Changing an antibody Fv against an Arenimonas TonB domain protein

The target is a TonB C-terminal domain-containing protein from Arenimonas (residues unprefixed): MIAALLLTLATTAAPTGAAPIALVPPPVEQRQYEAWRESVATEACTPGPVSTPAPTYPSAALRHGDAGRVVLGLFVNRCGDVRDAWVAESSGHADIDRAAVRGARKWKTLPPPDGEATAMLRVPITFQFDPGP

The starting Fv (heavy chain H:, light chain L:, each numbered sequentially): VH: EVQLQESGAELVRPGTSVKMSCKAAGYDFTRFDIGWVKQRPGHGLEWIGDIIPLYGLTNYNEKFKGKATLTADTSSSTAYMQLSSLTSEDSALYYCARENEYNPDALEYWGQGTLVTVSA VL: DIVMTQSPASLSASVGETVTITCRASENIYDYLTWYQQKQGKSPQLLVYNANTLAEGVPSRFSGSGSGTQFSLKINSLQPEDFGSYYCQHDDDSTLTFGTGTKLEIK

A model of the two together, with the target as the first chain:
């Protein structure tokens, strides 16, 4: 049986200062989290090419035939490094949502536009089986 | 260079708790999960759970719920594991490990292990 | 729950020999199998992930193969540093499960 991951990426540059959409509150103190996000605007980073490899399809999801579309929120620094990723719209499957987050937080996207220090993006990811030719 | 430095060996009494640490270096601590693995002589390797450091969000092996508590401190790049209500079954070598970049269920970088000895 | 069975449980071999160890899953796990090496007194080290992808820095004398329920780790031309224990592992419903282990000893 062949499973295929179809990755659909939509990169939208968010205005600087747009509030993040969080589905789960941060477990650390809110002040610590907000201070960390502010520090990202000035952190050192290395520019580089876009790299958004498809997240790994969970083994259990493949066995159970689970598929779906998850929309992630991404917080990126001036180099396009993903610094935070959260589920904005769930696929309905916890393992799929987790796989998307674990994959995307290692991505490098396009830098924020017009010299902005950070950006927030909404990115859909589709997990589906290859329907064949 | 990725490095995970675990805290030193512990000799503890039954019924107490112990907290061990795993200090990460050489990578962005917030981008990778830290997993924890137990090894007893003759019992191979057992996965305890993992933590997403930025949120402190944990995923536990059901066997270790109530026994192990995973936390992380991003300001010091350190993950912690606390074991509670210690018994002789908890005497083991405990590893922390960081997930692989391409397969998050593969554990690529390992600490040196923290030996816990529970002695009456 | 998926059970991972390794064979043989132990194996004796000489430097220069070629050995193969196997891991069998009770259900189809596609290619989601990982191999680790643990030398005496050391931490485990990642060898192979996704059944046949060598981890960074692993010598090419190691190779993984298989899919579905049957997997193998082959070690060509054993070196002194290859002796130790080998574990397979997979993810099942967000829980990592290790195989029973294979101890590779010098003959």
């Amino acid at each position: 049986m062949i499973a295929a991951l179809l990755l659909t990426l939509a990169t939208t540059a968010a205005p600087t200062g747009a509030a993040p959409i969080a589905l789960v509150p941060p477990p650390v103190e809110q002040r610590q989290y907000e201070a960390w996000r502010e520090s990202v605007a000035t952190e050192a980073c290395t520019p580089g090419p876009v790299s958004t490899p498809a997240p790994t399809y969970p083994s259990a999801a493949l066995r159970h035939g689970d598929a779906g579309r998850v929309v992630l929120g991404l917080f990126v620094n001036r180099c396009g490094d993903v610094r935070d990723a959260w589920v904005a719209e769930s696929s309905g499957h916890a393992d799929i949502d987790r796989a998307a987050v674990r994959g995307a937080r290692k991505w490098k996207t396009l830098p924020p536009p017009d010299g902005e220090a950070t950006a927030m993006l909404r990115v859909p990811i589709t997990f589906q089986f290859d329907p064949g030719p | 260079e990725v490095q995970l430095q675990e805290s030193g060996a512990e000799l503890v009494r039954p019924g107490t708790s112990v907290k061990m640490s795993c200090k990460a270096a050489g990578y962005d601590f917030t981008r990778f999960d830290i997993g924890w693995v137990k090894q007893r002589p003759g019992h191979g390797l057992e996965w305890i759970g993992d933590i997403i450091p930025l949120y402190g969000l944990t995923n536990y092996n059901e066997k270790f719920k109530g026994k192990a508590t995973l936390t992380a401190d991003t300001s010091s790049s350190t993950a912690y594991m606390q074991l509670s209500s210690l018994t002789s079954e908890d005497s083991a070598l405990y590893y922390c490990a960081r997930e692989n970049e391409y397969n998050p269920d593969a554990l690529e970088y390992w600490g040196q292990g923290t030996l816990v000895t529970v002695s009456a | 729950d998926i059970v991972m069975t390794q064979s043989p449980a132990s194996l004796s071999a000489s430097v220069g020999e070629t050995v193969t160890i196997t891991c069998r899953a009770s259900e189809n796990i596609y290619d989601y199998l990982t191999w680790y090496q643990q030398k005496q007194g050391k931490s485990p080290q990642l060898l192979v992930y996704n059944a046949n992808t060598l981890a960074e820095g692993v010598p090419s004398r190691f190779s993984g193969s298989g899919s579905g329920t049957q997997f193998s780790l082959k070690i060509n031309s054993l070196q002194p540093e290859d002796f130790g224990s080998y574990y397979c592992q997979h993810d099942d419903d967000s829980t990592l499960t290790f195989g029973t282990g294979t101890k590779l000893e010098i003959k």

All structures and binding outcomes here come from computation, and none is measured.

The first mutant is L:Y32R, in CDR-L1, where the tyrosine lies against T56 through S59 and L62 and hydrogen-bonds to the Y57 backbone. Here the change keeps predicted binding about steady, and the start remains the running best. Arginine retains T56 and the hydrogen bond, while new contacts nearby with R63 may offset the lost ring.

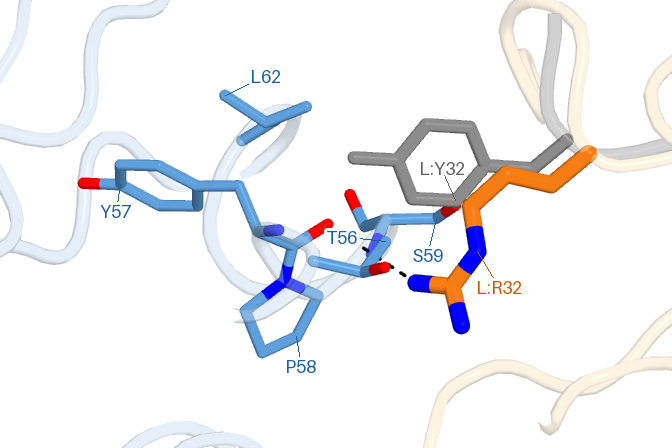
L:Y32R beside T56, Y57, P58, S59 and L62, with the old side chain gray, the new one orange and target residues blue. Throughout, dashed lines are the polar contacts of just the one model drawn; the discussion ignores those that don't recur across predictions.

Next is H:L57D + H:N100S + L:Y30I. H:L57 has no steady contact, H:N100 grazes K106, and L:Y30 rests on L62 and R63, hydrogen-bonding to the L62 backbone. Predicted binding is worse than that of the running best. No reliable pose emerges, so losing the tyrosine is only a suspect.

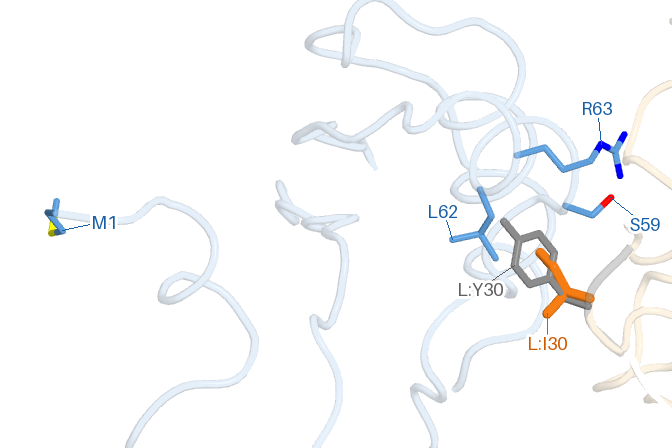
L:Y30I with S59, L62 and R63.

H:D50Y + H:G56N alters CDR-H2, replacing a salt bridge to R98 and a glycine with no lasting contact. As modeled, the pair appears to impair binding. The pose is uncertain, but removing an acid that faces arginine is a plausible cause.

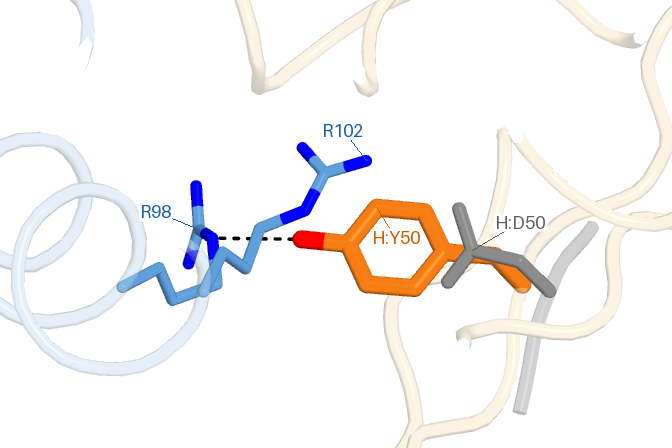
H:D50Y with R98 and R102.

H:D33V + H:L57R + L:Y30S revisits H:L57 and L:Y30 and replaces a CDR-H1 aspartate that bridges R98, R102 and R105. Per the prediction, this appears to compromise binding. The model finds no convincing placement; trading away an acid and adding a base probably suits these arginines poorly.

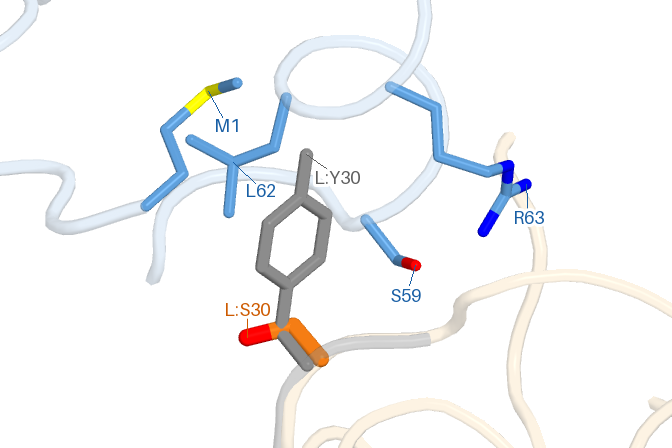
L:Y30S, laid onto the earlier pose, with S59, L62 and R63.

H:D33E + L:Y32R changes that same bridging aspartate and the tyrosine on T56 through S59. Here the pair raises predicted binding and becomes the running best. H:E33 bridges R98 and R102, while L:R32 touches T56 but sits near the like-charged R102. Since L:Y32R alone was neutral, the longer acid probably helps, by itself or in combination.

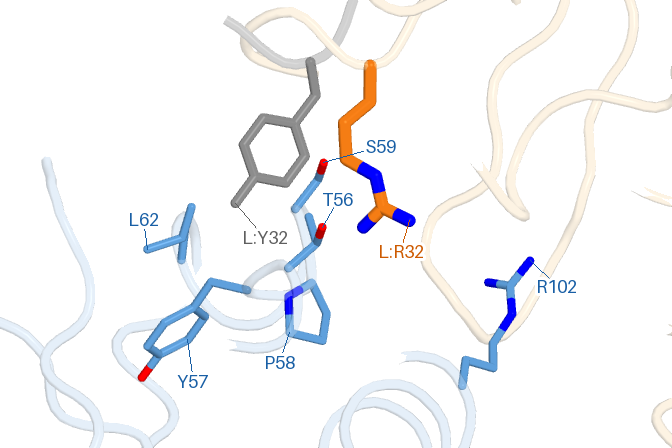
L:Y32R with T56 through S59, L62 and R102.

L:S94Y enlarges a CDR-L3 serine that only brushes D95 and R98. Predicted binding is far worse than that of the running best. The tyrosine rests on D95 and hydrogen-bonds to its backbone, while H:Y55 loses W86 and H:N59 loses R98. The contacts do not readily explain so large a drop.

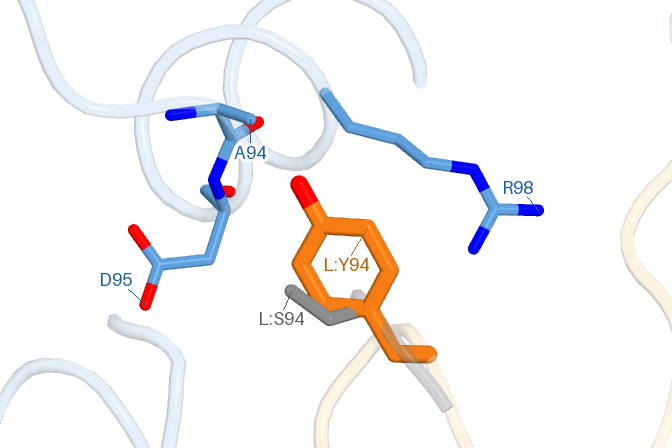
L:S94Y with A94, D95 and R98.

In H:F32N + H:E101Y + L:Y30M, the old heavy residues both graze K106, H:F32 also R105, and L:Y30 now rests on S59 and L62. The modeled trio appears to impair binding severely. H:Y101 hydrogen-bonds to the V82 backbone, but the other two make no steady contact. The pose shifts, costing heavy-chain contacts with W36, R83 and R105, which may explain the drop.

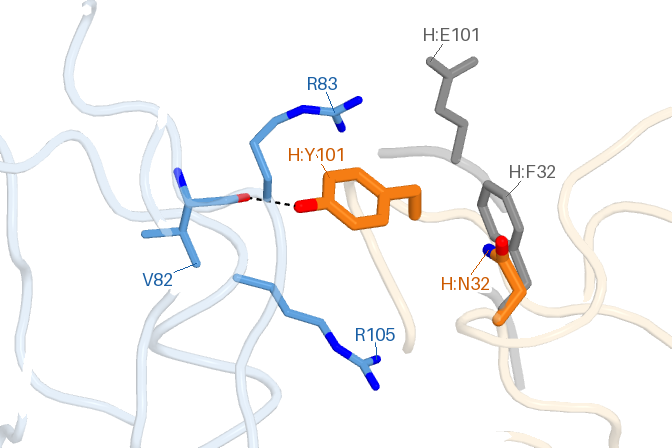
H:E101Y and H:F32N with V82, R83 and R105, the old binder laid onto the new pose.

H:N59Y replaces a CDR-H2 asparagine lying against R98. In the model, it appears to boost binding, and it is carried forward. Tyrosine touches the same arginine, and its broad ring probably makes a better partner for that long, flat-tipped side chain.

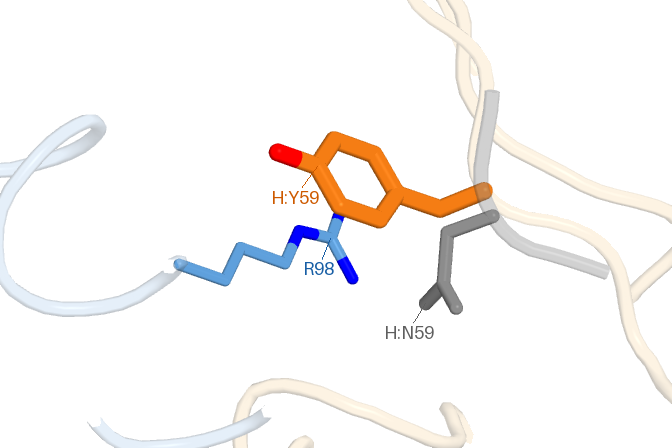
H:N59Y with R98.

H:D50Q + L:Y30L + L:D93Y changes the acid bridging R98, the tyrosine on S59 and L62, and a CDR-L3 acid that bridges R102 and nestles against P58, D95 and A99. Here predicted binding falls sharply. There is no dependable pose, though losing two acids from the arginine patch is a likely reason.

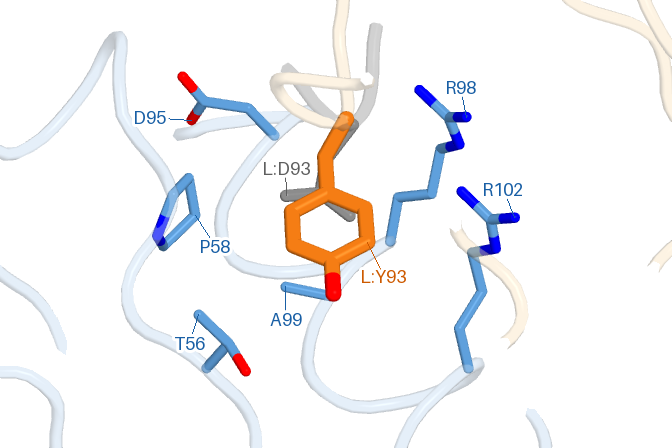
L:D93Y with P58, D95, R98, A99 and R102.

In H:I52M + L:N52D + L:L96M, the CDR-H2 isoleucine just reaches R105, and neither light residue has a steady contact. Predicted binding is better than that of the running best, so all three stay. H:M52 settles against R105 and H:E33 gains a bridge to it, while the light positions remain out of contact. Flexible methionine may fit R105 better, but its effect is not isolated.

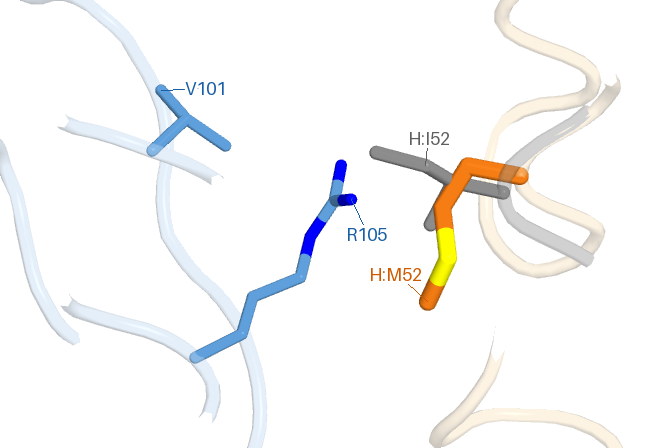
H:I52M with V101 and R105.

Then comes H:D28T + H:T30S + H:D105Y. H:D28 bridges R83 but lies near the like-charged E43, H:T30 grazes W36 and R83, and H:D105 in CDR-H3 grazes R102. The modeled set appears to enhance binding and becomes the running best. H:T28 gives up the bridge, H:S30 hydrogen-bonds to R83, and H:Y105 lies against T56 and R102. H:N100 and H:E101 also gain backbone hydrogen bonds to K106. Reduced repulsion and added packing may both contribute.

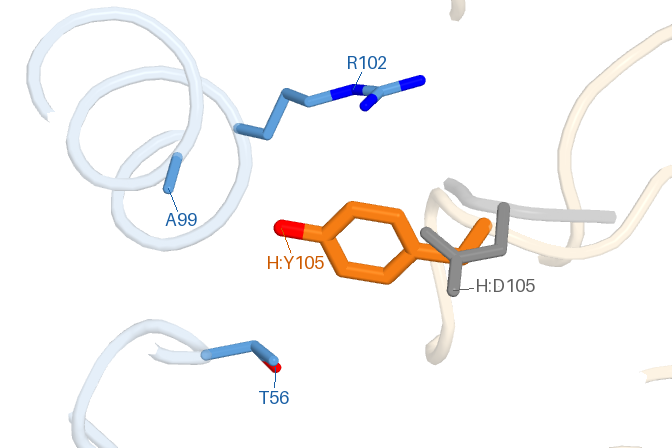
H:D105Y with T56, A99 and R102.

H:T28E + H:E99F + L:D91Y replaces the threonine skimming R83 and two CDR3 acids, which bridge K106 and R102 respectively. Per the prediction, it appears to compromise binding badly. H:E28 bridges R83 and L:Y91 hydrogen-bonds to R98, but H:F99 only brushes R102, and the backbone bonds to K106 disappear. One new salt bridge apparently cannot repay those losses.

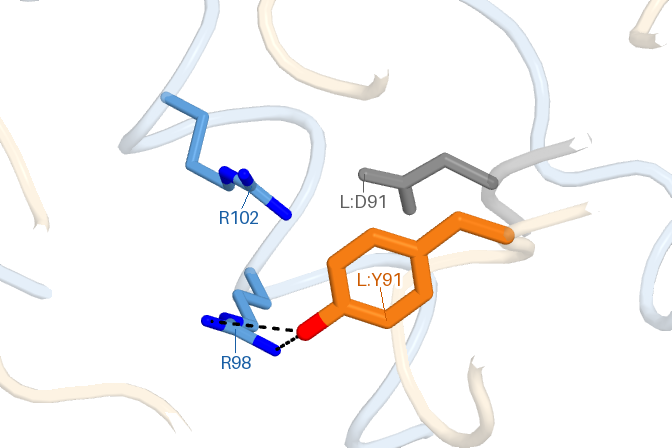
L:D91Y with R98 and R102.

In H:Y59A + H:N100D + L:R32K, the old residues respectively rest on R98, bond to K106 through the backbone, and touch T56 while bonding to the Y57 backbone. Here the changes lower predicted binding greatly. H:A59 still meets R98, but H:D100 loses K106 and L:K32 scarcely reaches T56. The pose shifts, with CDR-H1 leaving R83 for E29, so the damage seems widespread.

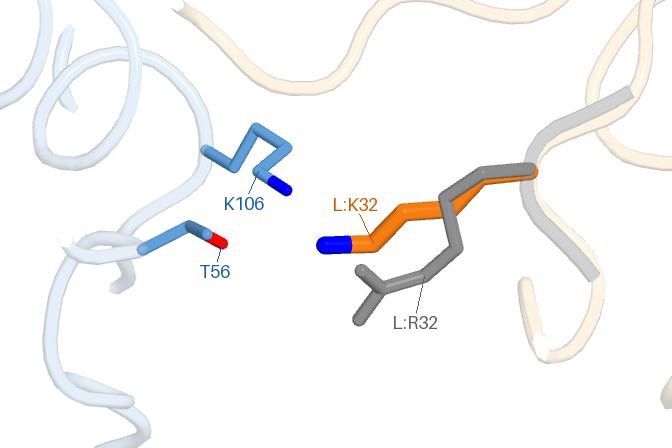
L:R32K with T56 and K106, the old binder laid onto the new pose.

H:E33Y + H:Y59N + L:D93E changes the acid bridging R98, R102 and R105, the ring on R98, and the light-chain acid bridging R102. Predicted binding is far worse than that of the running best. H:Y33 merely leans on R102, H:N59 grazes R98, and L:E93 keeps its packing but loses its bridge. The missing charge pairs probably matter.

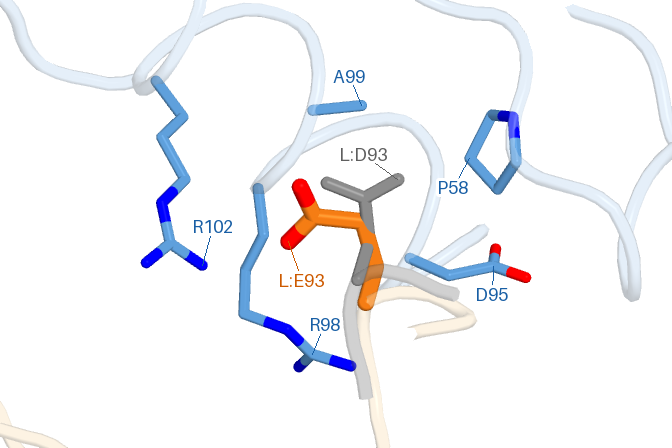
L:D93E with P58, D95, R98, A99 and R102.

H:S30G + H:Y59T + L:D93R replaces the serine bonded to R83, the ring on R98, and again the acid facing R102. What is modeled appears to impair binding heavily. No trustworthy pose results, though an arginine next to R102 would be expected to repel it.

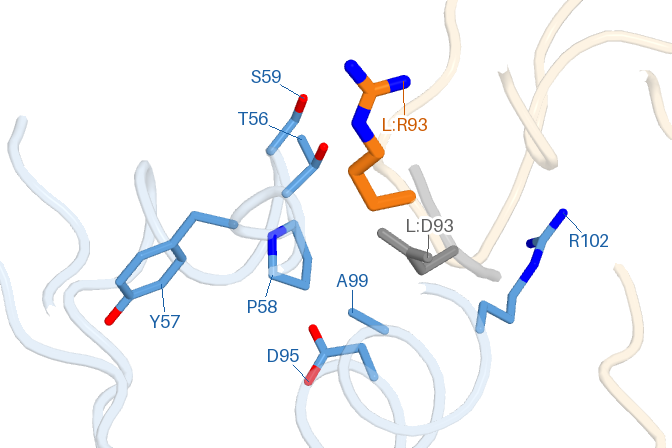
L:D93R with P58, D95, A99 and R102.

In H:Y59H + L:Y30H + L:S94E, the tyrosines rest on R98 and on S59 and L62, and the serine brushes D95 and R98. In the model, the trio appears to compromise binding strongly. H:H59 keeps R98, L:H30 loses steady contact, and L:E94 grazes S59 and A60. The pose shifts and hydrogen bonds to R83 and K106 are lost, with no single change clearly responsible.

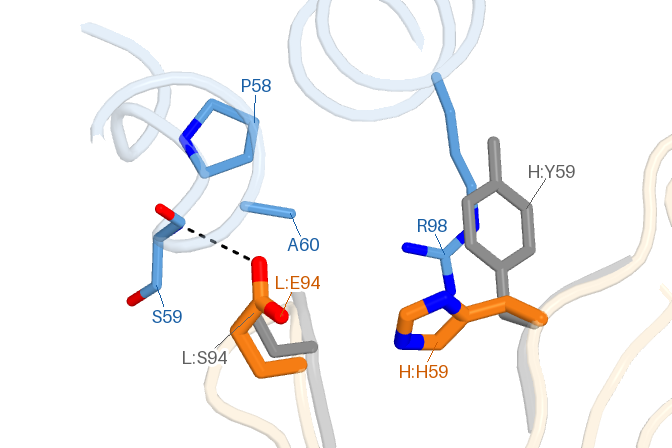
L:S94E and H:Y59H with P58, S59, A60 and R98, the old binder laid onto the new pose.

H:Y59N by itself returns the tyrosine on R98 to asparagine. Here the change lowers predicted binding. Asparagine still touches R98, which again suggests that the ring supplies something a small side chain does not.

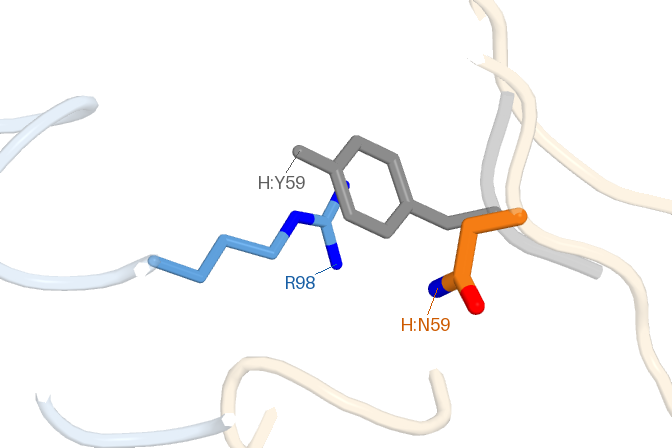
H:Y59N with R98.

The overall best carries H:D28T + H:T30S + H:D33E + H:I52M + H:N59Y + H:D105Y + L:Y32R + L:N52D + L:L96M. It has a confidently modeled interface and is predicted to bind far better than the start: VH: EVQLQESGAELVRPGTSVKMSCKAAGYTFSRFEIGWVKQRPGHGLEWIGDIMPLYGLTYYNEKFKGKATLTADTSSSTAYMQLSSLTSEDSALYYCARENEYNPYALEYWGQGTLVTVSA VL: DIVMTQSPASLSASVGETVTITCRASENIYDRLTWYQQKQGKSPQLLVYNADTLAEGVPSRFSGSGSGTQFSLKINSLQPEDFGSYYCQHDDDSTMTFGTGTKLEIK

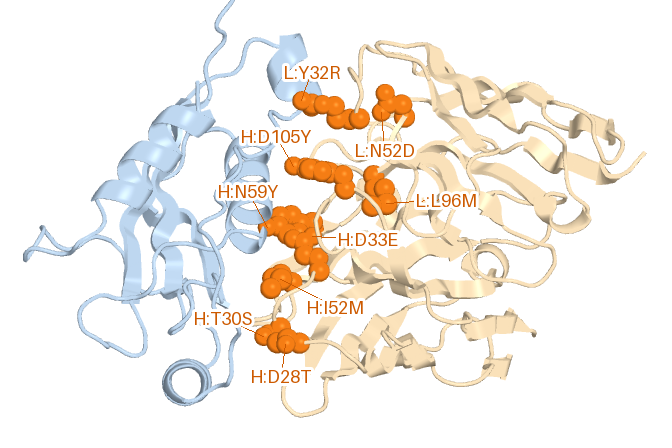
The final complex, target pale blue and binder pale orange, with changed side chains as orange spheres.

The predictions favor meeting the target's basic helix with well-placed acids: H:E33 for R98, R102 and R105, H:D50 for R98, H:E99 for K106, and L:D91 and L:D93 for R102. Around these they favor broad or flexible side chains, with tyrosine at H:59 on R98 the best-supported choice. H:M52 on R105 and H:Y105 on T56 and R102 fit the pattern, though each arrived with other changes. At the edges, the favored design has H:S30 bonding to R83, H:L54 on W36 and D84, L:Y30 on S59 and L62, and arginine at L:32 bonding to the Y57 backbone, where tyrosine did about as well at the start.

The predictions argue against tyrosine at L:94 and a return to asparagine at H:59. Removing the bridging acids of the helix or replacing L:Y30 also fared poorly every time, although always alongside other changes. Charge pairing is not required everywhere, since the set that gave up the H:D28 bridge to R83 improved predicted binding.